The target is a putative quinol monooxygenase from Thermodesulfobacteriota.

Target sequence: MNNNLVFTVQFDIKPEYISIFEKSLLHILNNMSAEDTFVSCYLDKNLSNETRYILYEIWNEPSVEAFIENQGSKEYRTEFNENIDNWTSSEKKVTMLAPVQEWHK

Starting nanobody binder, numbered sequentially along its chain: EVQLVESGGGLVQAGGSLRLSCAASGFSVSNTIAYWYRQAPGKEREWVAAIYSDGEIEYADSVKGRFTISRDNSKNTVYLQMNSLKPEDTAVYYCNVLVKASNGRLVGYWGQGTQVTVSS

Predicted complex (target, then binder):
Amino acid sequence: MNNNLVFTVQFDIKPEYISIFEKSLLHILNNMSAEDTFVSCYLDKNLSNETRYILYEIWNEPSVEAFIENQGSKEYRTEFNENIDNWTSSEKKVTMLAPVQEWHK
Amino acid sequence: EVQLVESGGGLVQAGGSLRLSCAASGFSVSNTIAYWYRQAPGKEREWVAAIYSDGEIEYADSVKGRFTISRDNSKNTVYLQMNSLKPEDTAVYYCNVLVKASNGRLVGYWGQGTQVTVSS
């Protein structure tokens, strides 16, 4: 069975680190958008808490384990991965999702 | 239709220069964020240079002082002037532009790439 992998990532960022976080995150997002298995990503901020960022990611990877193995060690993720714990006010939250339905206009 | 077309690549000897162009159609390059990336055989694509919507510029350490990114709004084109080229600069060079869409999101587009080969 070969379904797209769908998940969200939530970051709560300390206000003083927002600028460097956004810059570092854009570096990852630009590079990952060129990966063969990348499908789409939406990056949004919570309207009620502007220090909270939510990514919605879709990948053509067969499993979470495959995604971590294939994408998690990419060199362009290193700076972000090494610093993210210093920038966040709380632990990041990853939620795995099962695709159900989509509509496009 | 949105398109980014890189050109200006080629074979050059070490110490030489090349000017890469990234011609945009379907949107204006003014007020965009534009990047140059490169990918050597067997390696991951790496960031080289950025020009932000306000005109601020950044470079990767490996190219500082040798490469210059610029934007010409009248020609709707982003450039990468590469001087003092080294064999390790050999790669396919890609243009990446973030464009603000009508829904308020930045949408990223990639060009097809142009080959740069620097011989020793």

Every structure and binding outcome described here is computed rather than measured.

The first variant swaps binder Arg105 to Trp in CDR3, where the arginine lies against target Tyr42 and forms a salt bridge with target Asp44. Predicted affinity falls, and the starting design remains the incumbent. No reliable binding pose emerges, plausibly because tryptophan has no positive charge to pair with the aspartate.

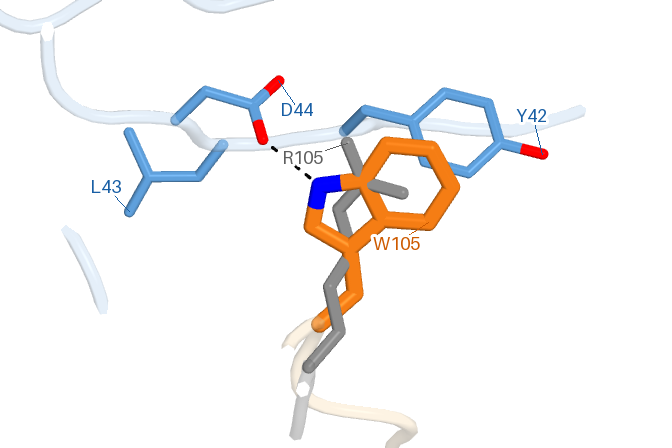
Binder Arg105 to Trp beside target Tyr42, Leu43 and Asp44, with the old side chain gray, the new one orange and target residues blue. These views use one predicted model apiece and draw its polar contacts as dashes; the description keeps to bonds found in a majority of the models.

Two CDR3 swaps come next, Leu98 to Ile and Arg105 to Lys. The leucine rests on target Leu26, while the arginine engages target Tyr42 and Asp44. The pair is predicted to be harmful and is dropped. The binder's placement becomes uncertain even though hydrophobicity and charge are preserved, so side-chain shape may matter, but neither swap can be singled out.

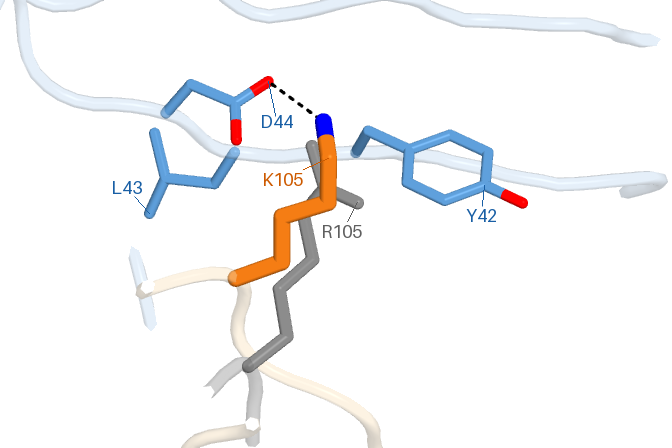
Binder Arg105 to Lys near target Tyr42, Leu43 and Asp44.

At the base of CDR3, the next swap is Asn96 to Leu, replacing a side chain that only grazes target Asn30. Predicted affinity rises, making this variant the incumbent. Leu96 sits against Asn30, suggesting that a nonpolar side chain fills the space beside this helix better, even next to a polar residue. Elsewhere, binder Glu44 gains a hydrogen bond to the backbone of target Tyr76, and binder Tyr37 loses its packing against Asn30.

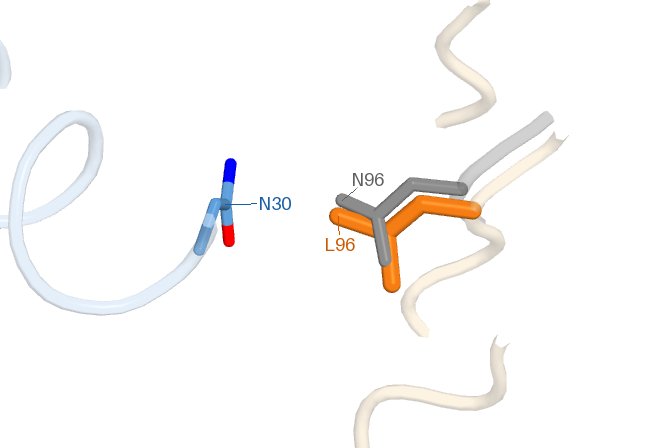
Binder Asn96 to Leu beside target Asn30.

In the incumbent, Tyr35 of CDR1 makes only light contact with target Leu26 and Asn30. Swapping Tyr35 to Gly is predicted to be severely damaging. The variant has no dependable pose and is discarded. Removing the ring probably leaves a cavity or loosens the binder locally, so light contact need not mean that a residue is dispensable.

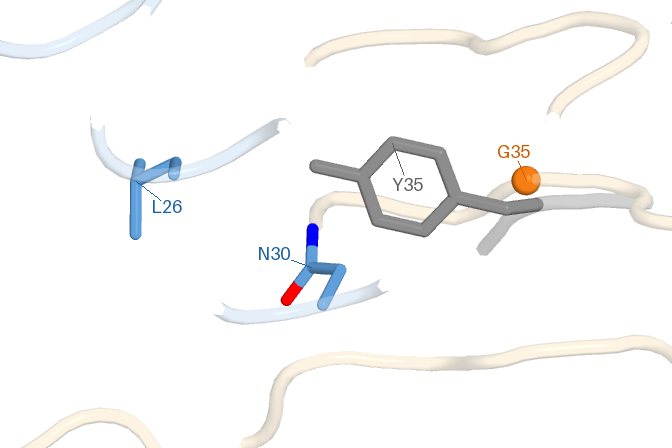
Binder Tyr35 to Gly near target Leu26 and Asn30.

Another variant combines Tyr35 to Leu with Arg105 to Gln, altering the binder's ring near target Leu26 and Asn30 and its partner for target Tyr42 and Asp44. Predicted affinity falls steeply, and the incumbent stands. The complex cannot be modelled with confidence. Neutral glutamine cannot form the salt bridge, although either swap could account for the loss.

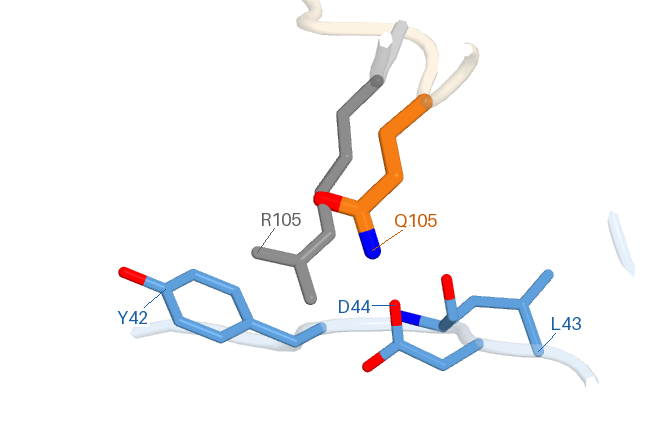
Binder Arg105 to Gln, laid onto the earlier design's pose, with target Tyr42, Leu43 and Asp44.

Binder Tyr35 to Leu is then tried alone, again replacing the ring that brushes target Leu26 and Asn30. It is predicted to be very harmful and is not kept. No clear pose forms even with Arg105 present. Hydrophobicity alone seems insufficient at position 35, which may need a broad, flat side chain.

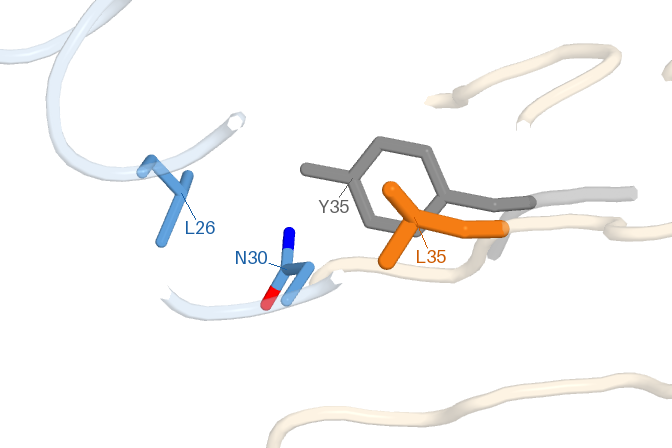
Binder Tyr35 to Leu beside target Leu26 and Asn30.

The following swap, Leu98 to Arg, changes the CDR3 residue that leans on target Leu26. Predicted affinity falls sharply, so the leucine stays. There is no trustworthy pose to inspect, but a long, charged side chain is likely hard to accommodate beside the target's leucine.

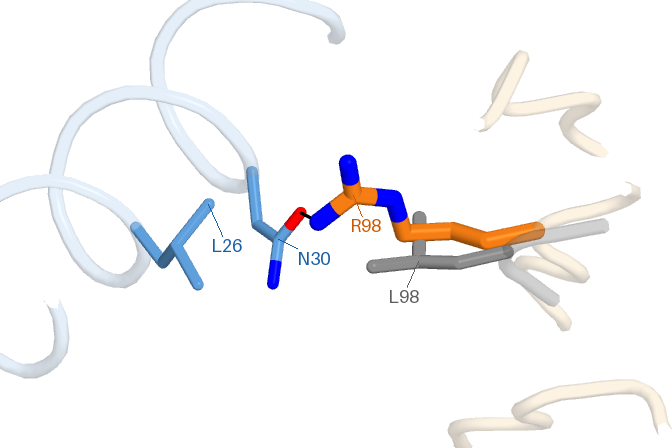
Binder Leu98 to Arg near target Leu26 and Asn30.

Glu58 to Asp in CDR2 is paired with Leu96 to Trp in CDR3. The glutamate forms a salt bridge with target Lys23, and the leucine contacts target Asn30. This variant is predicted to be highly damaging and is set aside. Its docking is unresolved: aspartate may be too short to reach the lysine, tryptophan may crowd the helix, or both.

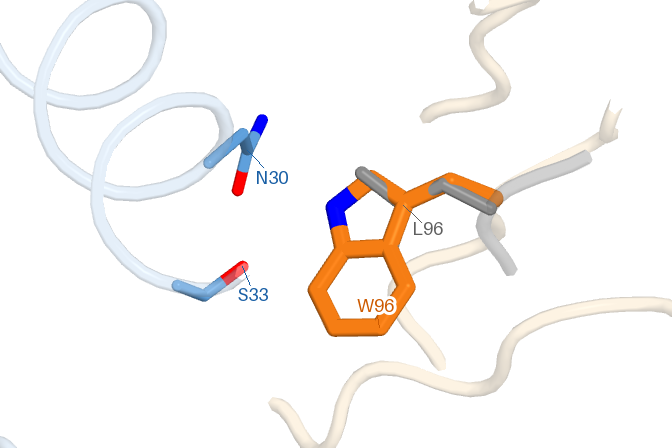
Binder Leu96 to Trp beside target Asn30 and Ser33.

Next come binder Tyr35 to Asp and Leu98 to Val. The tyrosine skims target Leu26 and Asn30, and the leucine presses against Leu26. A large fall in predicted affinity leaves the incumbent in place. No convincing pose is found. Losing the ring could be enough, given the other swaps at position 35, so the effect of valine remains unknown.

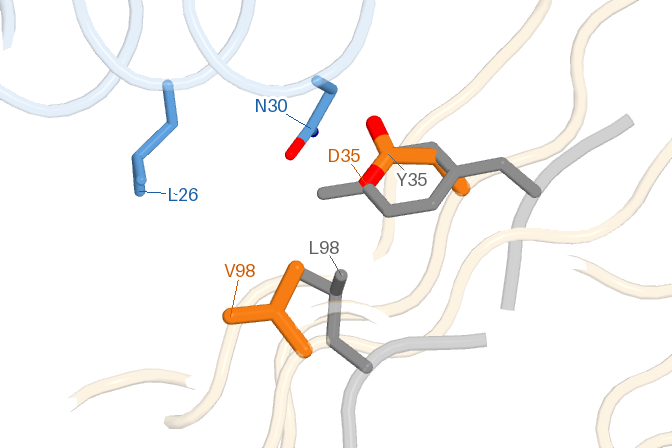
Binder Leu98 to Val and Tyr35 to Asp with target Leu26 and Asn30.

A single swap, binder Arg105 to Phe, revisits the contact with target Tyr42 and the salt bridge to target Asp44. It is predicted to be strongly harmful, and arginine is retained. As with tryptophan, the binder cannot be placed reliably. An aromatic ring might suit Tyr42, but apparently cannot make up for the charged, hydrogen-bonding group that meets Asp44.

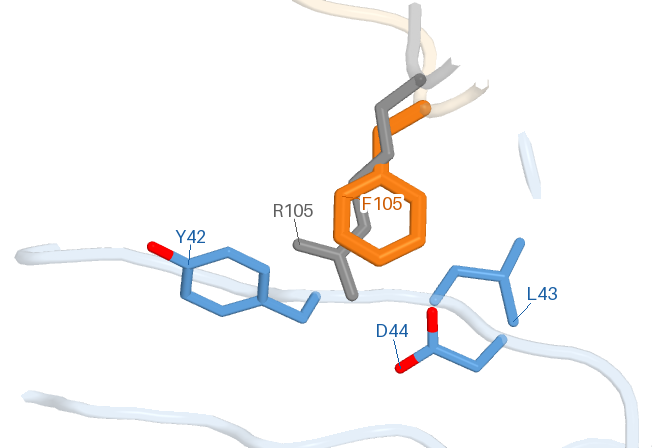
Binder Arg105 to Phe near target Tyr42, Leu43 and Asp44.

The next variant carries Tyr35 to Trp in CDR1 and Asp54 to Ser in CDR2. The tyrosine lightly touches target Leu26 and Asn30, while the aspartate has no lasting target contact. Together they are predicted to be advantageous, and both enter the incumbent. Trp35 now packs against Leu26, whereas Ser54 makes no consistent contact. The larger ring probably reaches the helix better, consistent with the losses for Gly, Leu and Asp, though a contribution from Ser54 cannot be excluded.

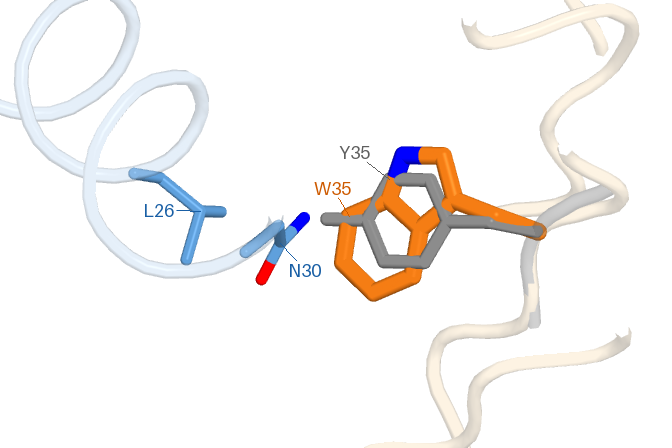
Binder Tyr35 to Trp beside target Leu26 and Asn30.

Ala34 to Met in CDR1 is tried with Leu98 to Asn in CDR3. The alanine has no stable contact with the target, and the leucine by now only grazes target Leu26 and Asn30. Predicted affinity rises, and both swaps are carried forward. Neither new side chain adds contacts of its own, but binder Trp35 now also lies against target His27 and Asn30, and the backbone of binder Arg45 hydrogen-bonds to target Asn31. The benefit may be indirect, with one or both swaps letting neighbouring residues settle against the helix.

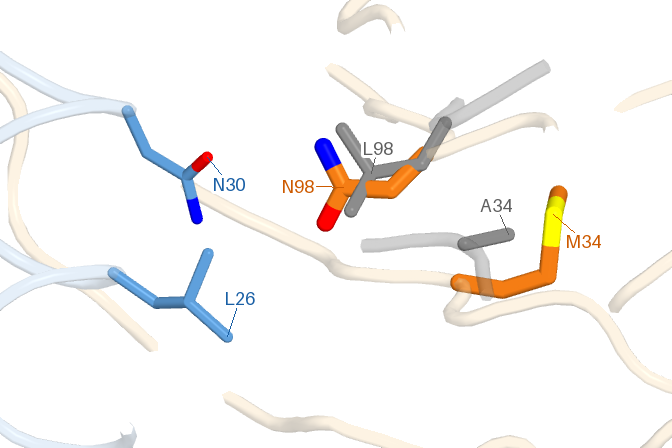
Binder Leu98 to Asn and Ala34 to Met with target Leu26 and Asn30.

Ser28 to Thr changes a CDR1 residue with no persistent target contact. The swap is predicted to be tolerated, with about the same affinity, so the incumbent is unchanged. Thr28 does not engage the target either, which probably explains the indifference. A hydrogen bond that the incumbent's Arg105 makes to the backbone of target Leu43 disappears at no evident cost.

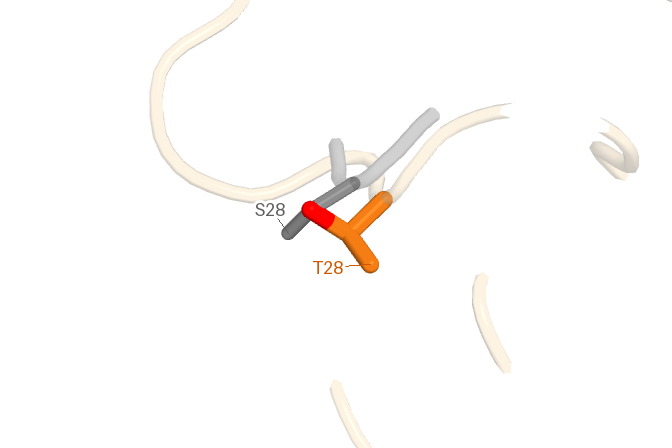
Binder Ser28 to Thr, with no target residue close enough to be drawn.

Tyr52 to Asp in CDR2 then accompanies Arg105 to Asn in CDR3. The tyrosine brushes target Lys23 and His27, while the arginine meets target Tyr42, Asp44 and the Leu43 backbone. Predicted affinity falls a long way, and neither swap is kept. The pose is too uncertain to interpret. Short, neutral asparagine cannot supply the salt bridge, a likely cause, although Asp52 may add to the harm.

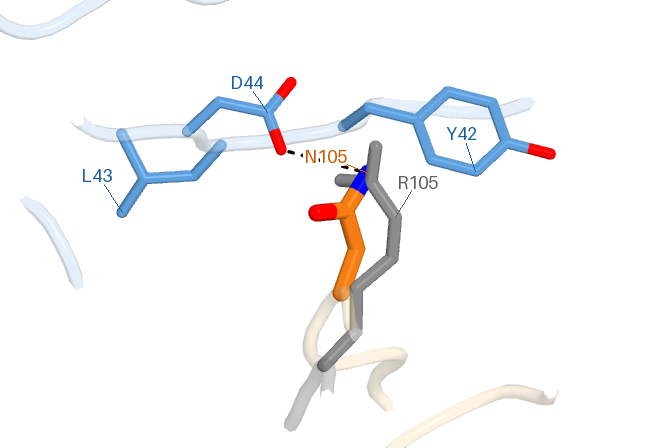
Binder Arg105 to Asn near target Tyr42, Leu43 and Asp44.

Binder Trp35 to Asn is combined with Leu96 to Asn, which restores the starting residue there. The tryptophan spans target Leu26, His27 and Asn30, and the leucine also rests on Asn30. The combination is predicted to be very damaging, so the incumbent holds. No well-defined complex results, presumably because two small polar side chains cannot replace the nonpolar surface covering the helix.

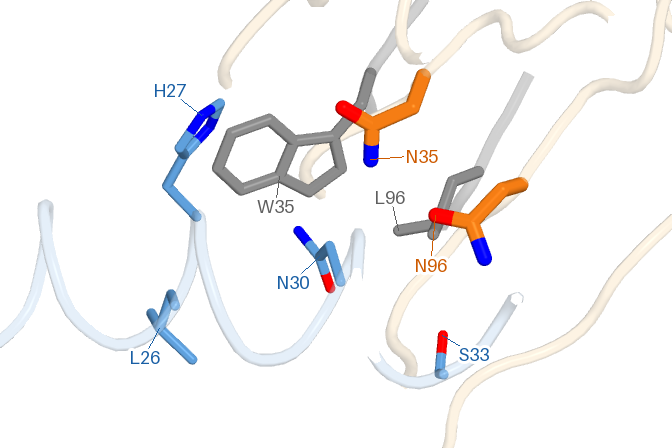
Binder Trp35 to Asn and Leu96 to Asn with target Leu26, His27, Asn30 and Ser33.

Ala101 to Gly and Asn103 to Ser alter two CDR3 residues that lack regular contact with the target. The pair is predicted to be helpful and joins the incumbent. Neither new residue gains a steady contact, and binder Arg105 loses its hydrogen bond to the backbone of target Leu43, so the contacts do not explain the gain.

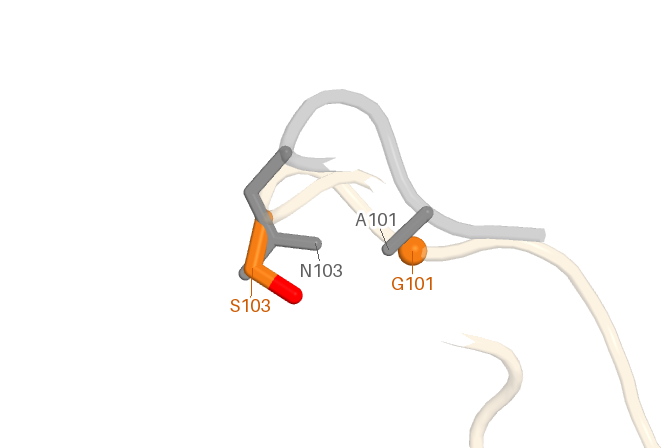
Binder Ala101 to Gly and Asn103 to Ser, with no target residue near enough to be drawn.

This last incumbent is the best design overall, with predicted affinity far above that of the start and an interface modelled with moderate confidence. It carries Ala34 to Met, Tyr35 to Trp, Asp54 to Ser, Asn96 to Leu, Leu98 to Asn, Ala101 to Gly and Asn103 to Ser.

Final sequence: EVQLVESGGGLVQAGGSLRLSCAASGFSVSNTIMWWYRQAPGKEREWVAAIYSSGEIEYADSVKGRFTISRDNSKNTVYLQMNSLKPEDTAVYYCLVNVKGSSGRLVGYWGQGTQVTVSS

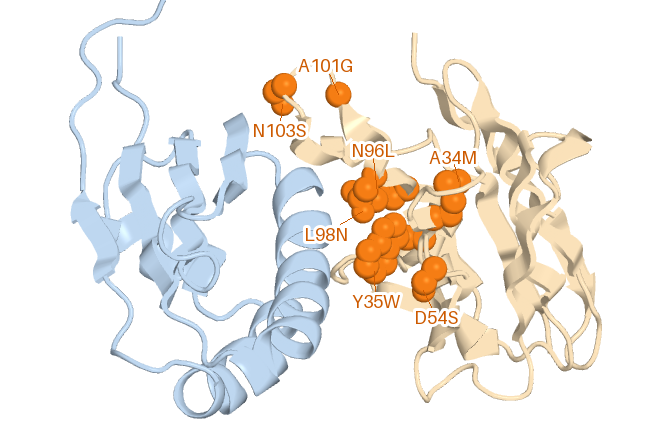
The whole final complex, with the target pale blue, the binder pale orange and side chains that differ from the start as orange spheres.

The predictions favor a binder that covers the target helix from Lys23 to Ala34 with well-fitted side chains. That means a large aromatic at binder position 35, preferably Trp, over target Leu26, His27 and Asn30, and a medium-sized nonpolar residue such as Leu at 96 against Asn30. On the target's strand, they favor binder Arg105, which both packs against Tyr42 and pairs with Asp44. Acidic binder residues at 56 and 58 pair with target Lys23 in the final model, though neither is tested alone.

The binder's framework, left unchanged throughout, supplies the rest of the modelled interface. Its Tyr37 hydrogen-bonds to target Asn30, Trp47 lies on target His27, Arg45 and Trp110 between them engage target Asn31, Ser33 and Ala34, and Glu44 reaches target Lys74 through Tyr76.

The predictions argue against losing the ring at binder position 35, replacing Arg105, or placing a long, charged residue at 98, where Leu and Asn are both accommodated. Trp at 96 and Asp at 52 or 58 also warrant caution, although each appears only alongside another swap.